Researcher: A phenylalanine on one of the target's helices stands out at this site. The target is a bacterial DUF2493 domain-containing protein: MNIAIVGGRDFNDYDKLEEVLFSSVAPEGDCIISGGAKGADSLAKQFANENFISFKEYPADWKNLGKSAGRIRNAEIIAQADYLIAFWDGVSKGTKHTIDLAKEKGIMSLVISY

The starting design is an 89-residue minibinder: NIFKSEKFKKLVDYIFERLSDEDAKFAIRFVKWQEKYHKYKKDPDIDFEEFEKKFEEYYKSPYKKMVEKIGEELVEEIIKMAKEIVENN

This is the structural model for those sequences.
């Protein structure tokens, strides 16, 4: 399965992310996919590296797409995803948009409030 | 976090010294998820049925797979070292 990890750039609780992903990600057969941003994305990359889990990064093209780059990248991530884990502060519009895209696609979502 | 402890880092080194990279990575994942299996079985905040289903689906007979890859003697030594880490933390 492709497990999308998204969340705020200010999310910094690695121990919390580790606990959630250990219970949700199969170490063989699953792939963690993420956007390459600071915060939740970087911690997901760290988790994948430390546990030898397949990882694929979808960086936003800020240079060529400007303010739309993040939303376009998030749409691509959800297009590839089978499952979403979101670390959401309750106010981030980018994270909310990604959660809404997952609902529209009909994939399971686990939203972790912080 | 026991996986960041000095004892666990020594176990990782021990495994990489004796196994190919592929087998070592498998062994490290096996050890980590086996420790989480035991922790999560007792944790009321974890959906253990869902975790157990994923564990069995992706690691059918994880002990057996390890024995087939690296032999029973080395598997039992690795498990013994991992138990000592958990019991001392």
């Amino acid at each position: 399965m492709n497990i999308a990890i998204v969340g705020g750039r200010d999310f910094n609780d690695y121990d919390k992310l580790e606990e959630v992903l250990f219970s949700s990600v199969a170490p063989e057969g699953d792939c963690i996919i993420s956007g390459g941003a600071k915060g939740a994305d970087s911690l997901a990359k760290q988790f994948a590296n430390e546990n030898f889990i397949s990882f694929k990064e979808y960086p936003a093209d800020w240079k060529n797409l400007g303010k739309s780059a993040g939303r376009i990248r998030n749409a691509e991530i959800i297009a590839q995803a089978d499952y979403l884990i979101a670390f959401w502060d309750g106010v981030s519009k980018g994270t909310k948009h990604t959660i809404d895209l997952a609902k529209e696609k009909g994939i399971m979502s686990l939203v972790i409030s912080y | 976090n026991i996986f960041k402890s000095e004892k666990f880092k020594k176990l990782v080194d021990y495994i990489f010294e004796r196994l190919s990279d592929e087998d070592a990575k498998f062994a490290i994942r096996f050890v980590k998820w086996q420790e989480k299996y035991h922790k999560y079985k007792k944790d009321p905040d974890i959906d253990f049925e869902e975790f157990e289903k994923k564990f069995e689906e992706y690691y059918k007979s994880p002990y057996k797979k390890m024995v087939e890859k690296i032999g029973e003697e080395l598997v039992e030594e690795i498990i013994k070292m991992a138990k000592e880490i958990v019991e001392n933390n």

How do they meet?

Modeller: That residue, target Phe22, lies against binder Phe3, Lys32, Trp33, Lys36 and Tyr40. The binder's second and third helices also reach the target loop from Val25 to Glu28. Every structure and binding effect here is computed, not measured.

Researcher: Binder Tyr59, in the third helix, rests on target Pro27. What does Tyr59 to Glu do?

Modeller: It is predicted to improve binding and becomes the incumbent, the design to beat. Glu59 makes no lasting target contact, but binder Arg29 and Trp33 gain hydrogen bonds to the backbone of target Pro27 and Val25. Removing the ring may let that loop settle closer.

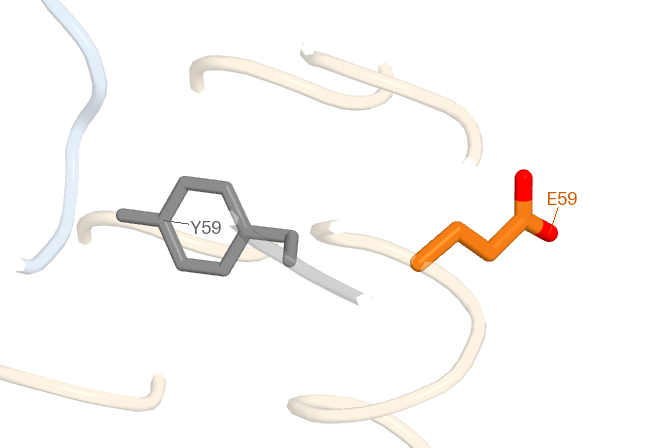
Tyr59 to Glu, old binder overlaid on the new pose, with no target residue near enough to draw; close-ups show old side chains gray, new ones orange and target residues blue. Throughout, dashed lines are the polar contacts of just the one model drawn; the description keeps to bonds found in a majority of the models.

Researcher: Binder Phe51, also in the third helix, touches target Ser23. What about Phe51 to His?

Modeller: The modelled interaction gets weaker, so Phe51 stays. His51 lies against target Tyr83 instead, and binder Arg29 and Lys32 each lose a hydrogen bond to target backbone. The helix seems drawn toward another patch at their expense.

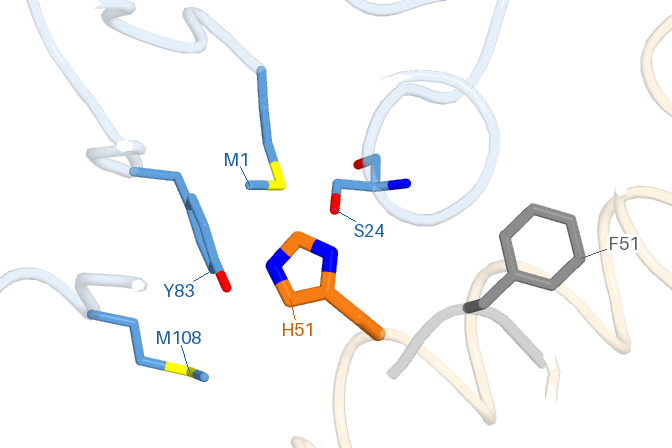
Phe51 to His, old binder overlaid on the new pose, with target Met1, Ser24, Tyr83 and Met108.

Researcher: Binder Lys32, in the second helix, touches target Phe22 and hydrogen-bonds to target Asn51 and the Glu50 backbone. Binder Asp47, in a loop, has no stable contact. Lys32 to Arg with Asp47 to Leu?

Modeller: The pair is predicted to impair binding severely and is dropped. No reliable binding arrangement emerges, and either substitution could be responsible.

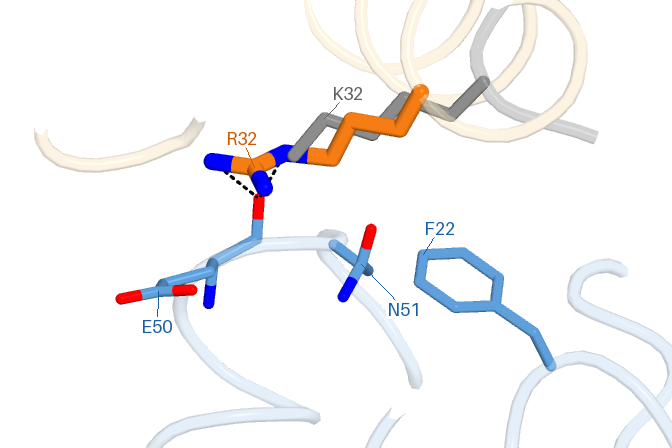
Lys32 to Arg, with target Phe22, Glu50 and Asn51.

Researcher: Take Phe26 to Thr, Phe51 to Met and Tyr58 to Phe together. Binder Phe26, in the second helix, touches target Glu28. In the third, Phe51 meets target Ser23, and Tyr58 covers target Pro27 and Glu28.

Modeller: This variant outperforms the incumbent in silico, and all three substitutions carry forward. Thr26 leaves the interface, while Met51 and Phe58 keep their predecessors' partners. Binder Trp33 adds contact with target Ala26, and binder Asn1 hydrogen-bonds to target Asp15. The fit may be snugger, but the credit can't be divided.

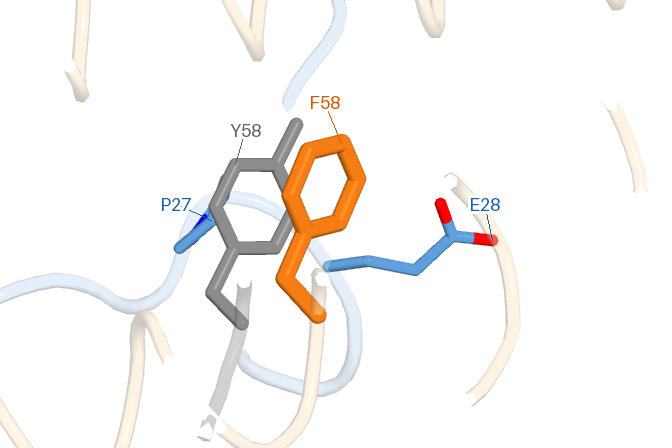
Tyr58 to Phe, with target Pro27 and Glu28.

Researcher: And Tyr40 to Lys, Lys54 to Ser and Phe58 to Leu? Binder Tyr40, in the second helix, touches target Glu19 and Ser23. Binder Lys54, in the third, bonds to the target's Ser24 backbone, touches Ala26 and forms a salt bridge with Asp30. Phe58 covers target Pro27 and Glu28.

Modeller: The variant badly underperforms in silico and is discarded. No dependable complex is found. Giving up two rings and a salt bridge at once probably removes too much support.

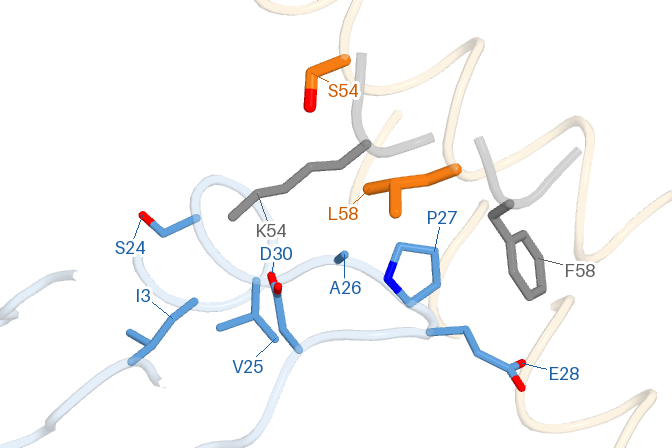
Lys54 to Ser and Phe58 to Leu, overlaid on the earlier design's pose, with target Ile3, Ser24 through Glu28, and Asp30.

Researcher: Binder Met51 sits against target Ser23. What about Met51 to His?

Modeller: That is predicted to boost binding, so His51 is kept. It stays beside target Ser23, makes a backbone-to-backbone hydrogen bond with it, and bonds to the target's Phe22 backbone. Histidine suits such exposed polar groups, yet it lost earlier. Thr26 and Phe58 have arrived since, so its value apparently depends on how the rest of the binder seats it.

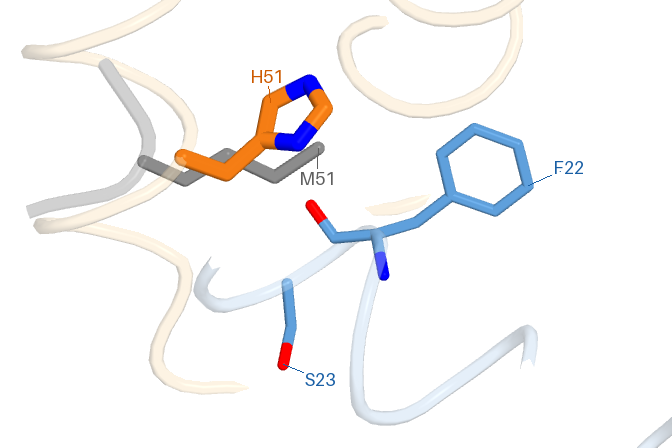
Met51 to His, with target Phe22 and Ser23.

Researcher: Consider Trp33 to Phe, Asp47 to Leu and Glu50 to Ala. Binder Trp33, in the second helix, touches target Phe22, Ala26, Pro27, Phe47, Asn51 and Ile53, and bonds to the Val25 backbone. Binder Asp47 has no regular partner, and binder Glu50, in the third helix, grazes target Ser23 and Ser24.

Modeller: The modelled interaction gets much weaker, and the incumbent stands. The binder shifts, with Leu47 brushing target Ser23 and Ala50 out of contact. Phe33 loses target Ala26 and Asn51 and, lacking a ring NH, the Val25 bond. That is a plausible cause, though not an isolated one.

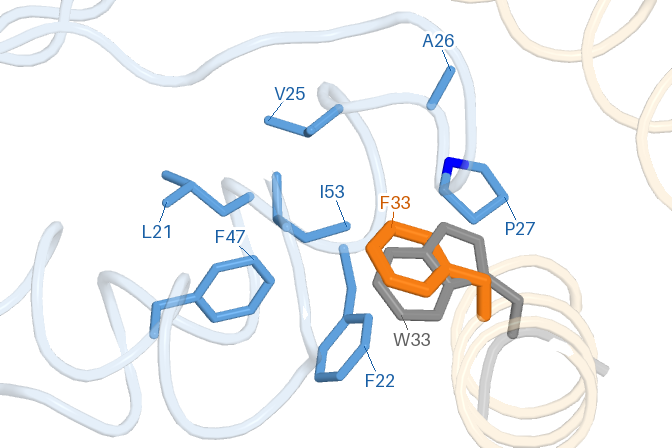
Trp33 to Phe, with target Leu21, Phe22, Val25, Ala26, Pro27, Phe47 and Ile53.

Researcher: Binder Phe58 covers target Pro27 and Glu28. What does Phe58 to Tyr do alone?

Modeller: It is predicted to diminish binding sharply, so Phe58 remains. The ring moves from target Pro27 to Ala26, and binder Arg29 loses its bond to the target's Asn51 backbone. The added hydroxyl may keep the ring from seating as well.

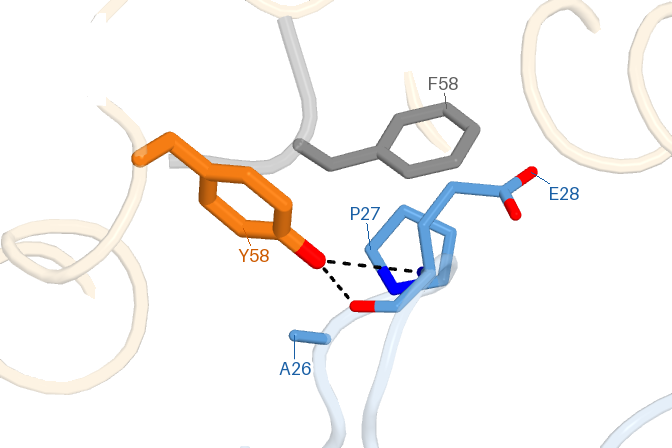
Phe58 to Tyr, old binder overlaid on the new pose, with target Ala26, Pro27 and Glu28.

Researcher: How about Lys54 to Ile? That binder lysine engages target Ser24, Ala26 and Asp30.

Modeller: It underperforms in silico and isn't kept. Ile54 touches target Ser24 and Val25, but its hydrocarbon side chain offers neither a hydrogen bond nor a salt bridge. Nonpolar contact seems a poor trade here.

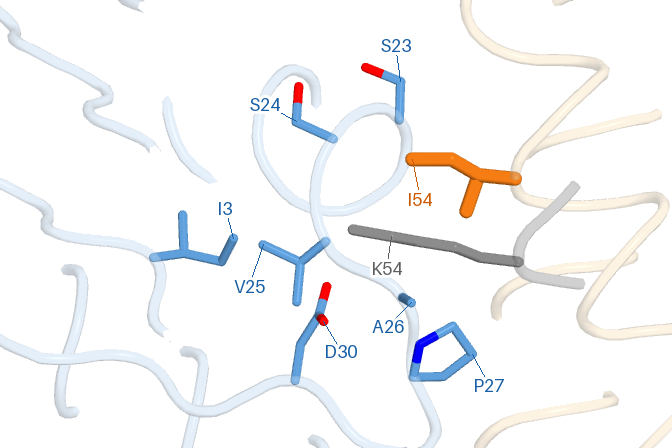
Lys54 to Ile, with target Ile3, Ser23 through Pro27, and Asp30.

Researcher: Binder Glu35, in the second helix, has no persistent target contact. Glu35 to Ile?

Modeller: It is predicted to impair binding greatly and is set aside. The binder's placement becomes uncertain, which the contacts don't explain. Isoleucine favors helices less than glutamate does, so the effect may lie within the binder.

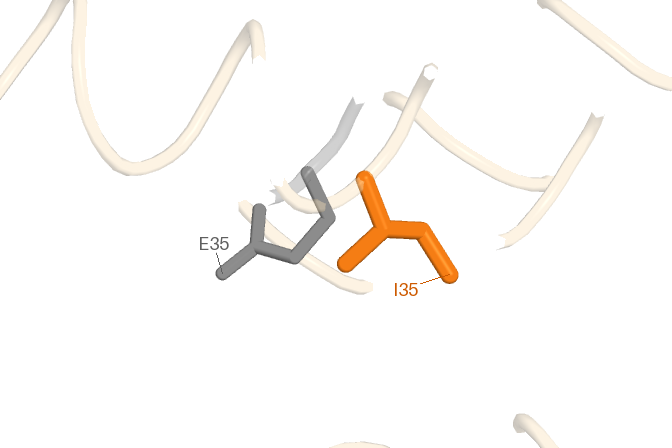
Glu35 to Ile, with no target residue near enough to draw.

Researcher: Binder Tyr40 bonds to the target's Glu19 backbone and touches Ser23. What of Tyr40 to Met?

Modeller: The modelled interaction gets weaker, and Tyr40 stays. Met40 still reaches target Ser23 but loses the hydrogen bond, suggesting that tyrosine's hydroxyl is useful here.

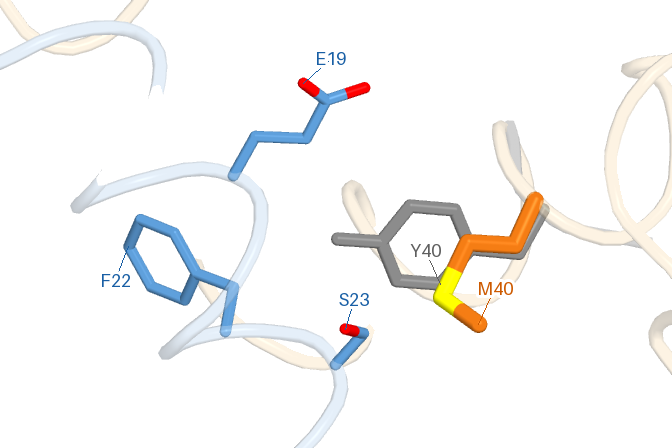
Tyr40 to Met, with target Glu19, Phe22 and Ser23.

Researcher: Suppose we combine Asp47 to Leu, Glu52 to Lys and Phe58 to Tyr. Neither binder Asp47 nor Glu52, in the third helix, holds a target contact, while Phe58 covers target Pro27 and Glu28.

Modeller: In silico this underperforms by a wide margin, leaving the incumbent unchanged. Leu47 meets target Ser23, Lys52 finds no partner, and Tyr58 keeps only target Pro27. Binder Arg29 again loses its bond to target Asn51. Given its effect alone, Tyr58 may be explanation enough.

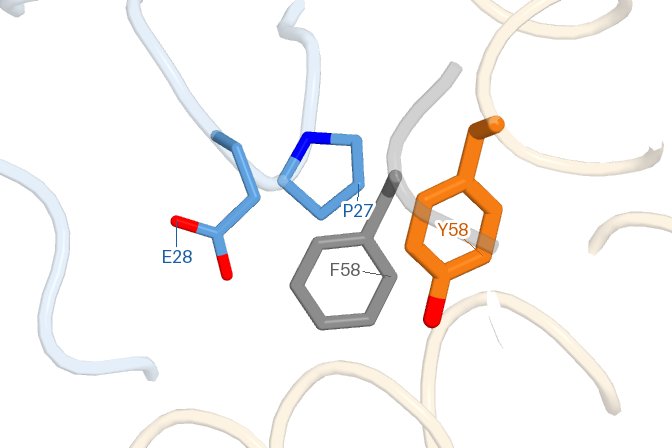
Phe58 to Tyr, with target Pro27 and Glu28.

Researcher: Binder Lys32 touches target Phe22 and bonds to target Asn51. What about Lys32 to Arg by itself?

Modeller: It is predicted to diminish binding drastically and is rejected. No trustworthy docking arrangement appears. The charge is unchanged, so arginine's broader tip probably fits this spot less well.

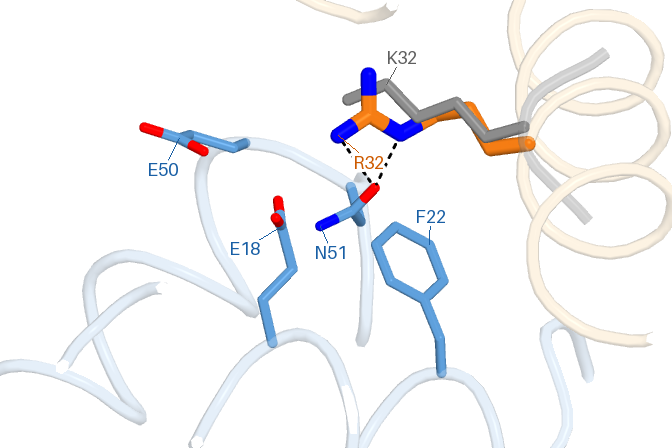
Lys32 to Arg, with target Glu18, Phe22, Glu50 and Asn51.

Researcher: And Lys32 to Arg with Asp47 to Leu on this incumbent, where the lysine has those same partners and the aspartate has none?

Modeller: The modelled interaction is far weaker, so neither is adopted. The binder moves: Leu47 meets target Ser23, and Arg32 keeps target Phe22 but loses Asn51. Binder Lys4 also loses its salt bridge to target Glu50. Leucine apparently can't offset the arginine.

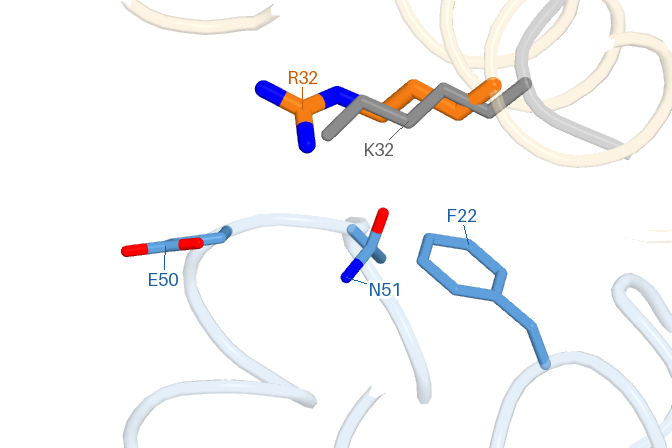
Lys32 to Arg, with target Phe22, Glu50 and Asn51.

Researcher: Binder Lys7 and Glu72, in the first and fourth helices, have no consistent target contacts. Lys7 to Glu with Glu72 to Lys?

Modeller: The pair is predicted to improve binding and joins the incumbent. Neither new residue engages the target, and net charge is unchanged. Binder Tyr40 regains side-on contact with target Glu19, but the contacts offer no clear explanation.

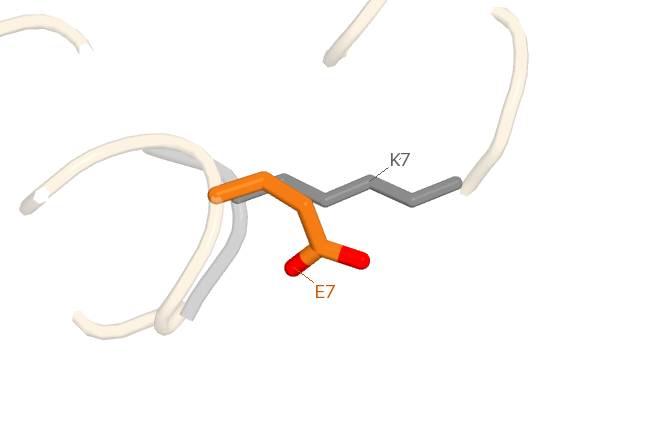
Lys7 to Glu, with no target residue near enough to draw.

Researcher: Binder Lys32 now touches target Phe22 and bonds to target Asn51 and the Glu50 backbone, and binder Asp47 is still unpartnered. How do Lys32 to Arg and Asp47 to Leu fare here?

Modeller: They are predicted to impair binding heavily, so the incumbent holds. Arg32 keeps all of lysine's partners and Leu47 touches target Ser23, but the binder shifts, costing binder Asn1 its bond to target Asp15 and Arg29 its bond to target Asn51. Accommodating arginine may displace other contacts.

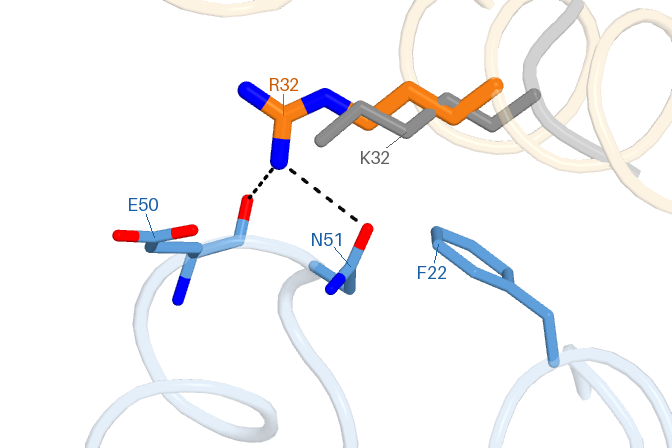
Lys32 to Arg, with target Phe22, Glu50 and Asn51.

Researcher: Which design comes out best overall?

Modeller: The one carrying Glu7, Thr26, His51, Phe58, Glu59 and Lys72. It far outperforms the start in silico, with a confidently predicted interface: NIFKSEEFKKLVDYIFERLSDEDAKTAIRFVKWQEKYHKYKKDPDIDFEEHEKKFEEFEKSPYKKMVEKIGKELVEEIIKMAKEIVENN

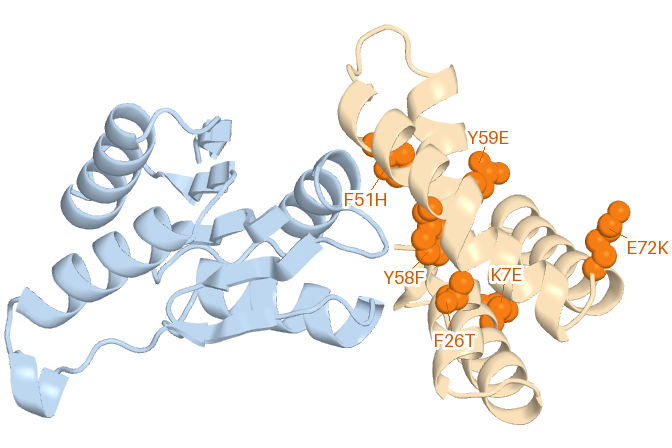
The final complex, target pale blue and binder pale orange, with side chains that differ from the start as orange spheres.

Researcher: So what does this target want from a binder?

Modeller: The predictions favor nonpolar cover for target Phe22, Pro27 and Phe52, edged with hydrogen bonds to exposed backbone. Binder Trp33 spans the first two and bonds to target Val25, while binder Phe16, Lys25, Ile28 and Arg29 cover the third. They favor a slim lysine at binder position 32, a hydroxyl-bearing ring at 40, a plain phenyl ring at 58 and, in this setting, histidine at 51. Positive side chains answer the target's acids: binder Arg29 pairs with Glu28, Lys54 with Asp30, Lys36 and Lys39 with Glu19, and Lys4 with Glu50.

In the binder, they favor glutamate over tyrosine at 59, and argue against arginine at 32, tyrosine at 58, methionine at 40, and isoleucine at 35 or 54. Leu47 appears only in losing combinations, so its own effect remains unknown.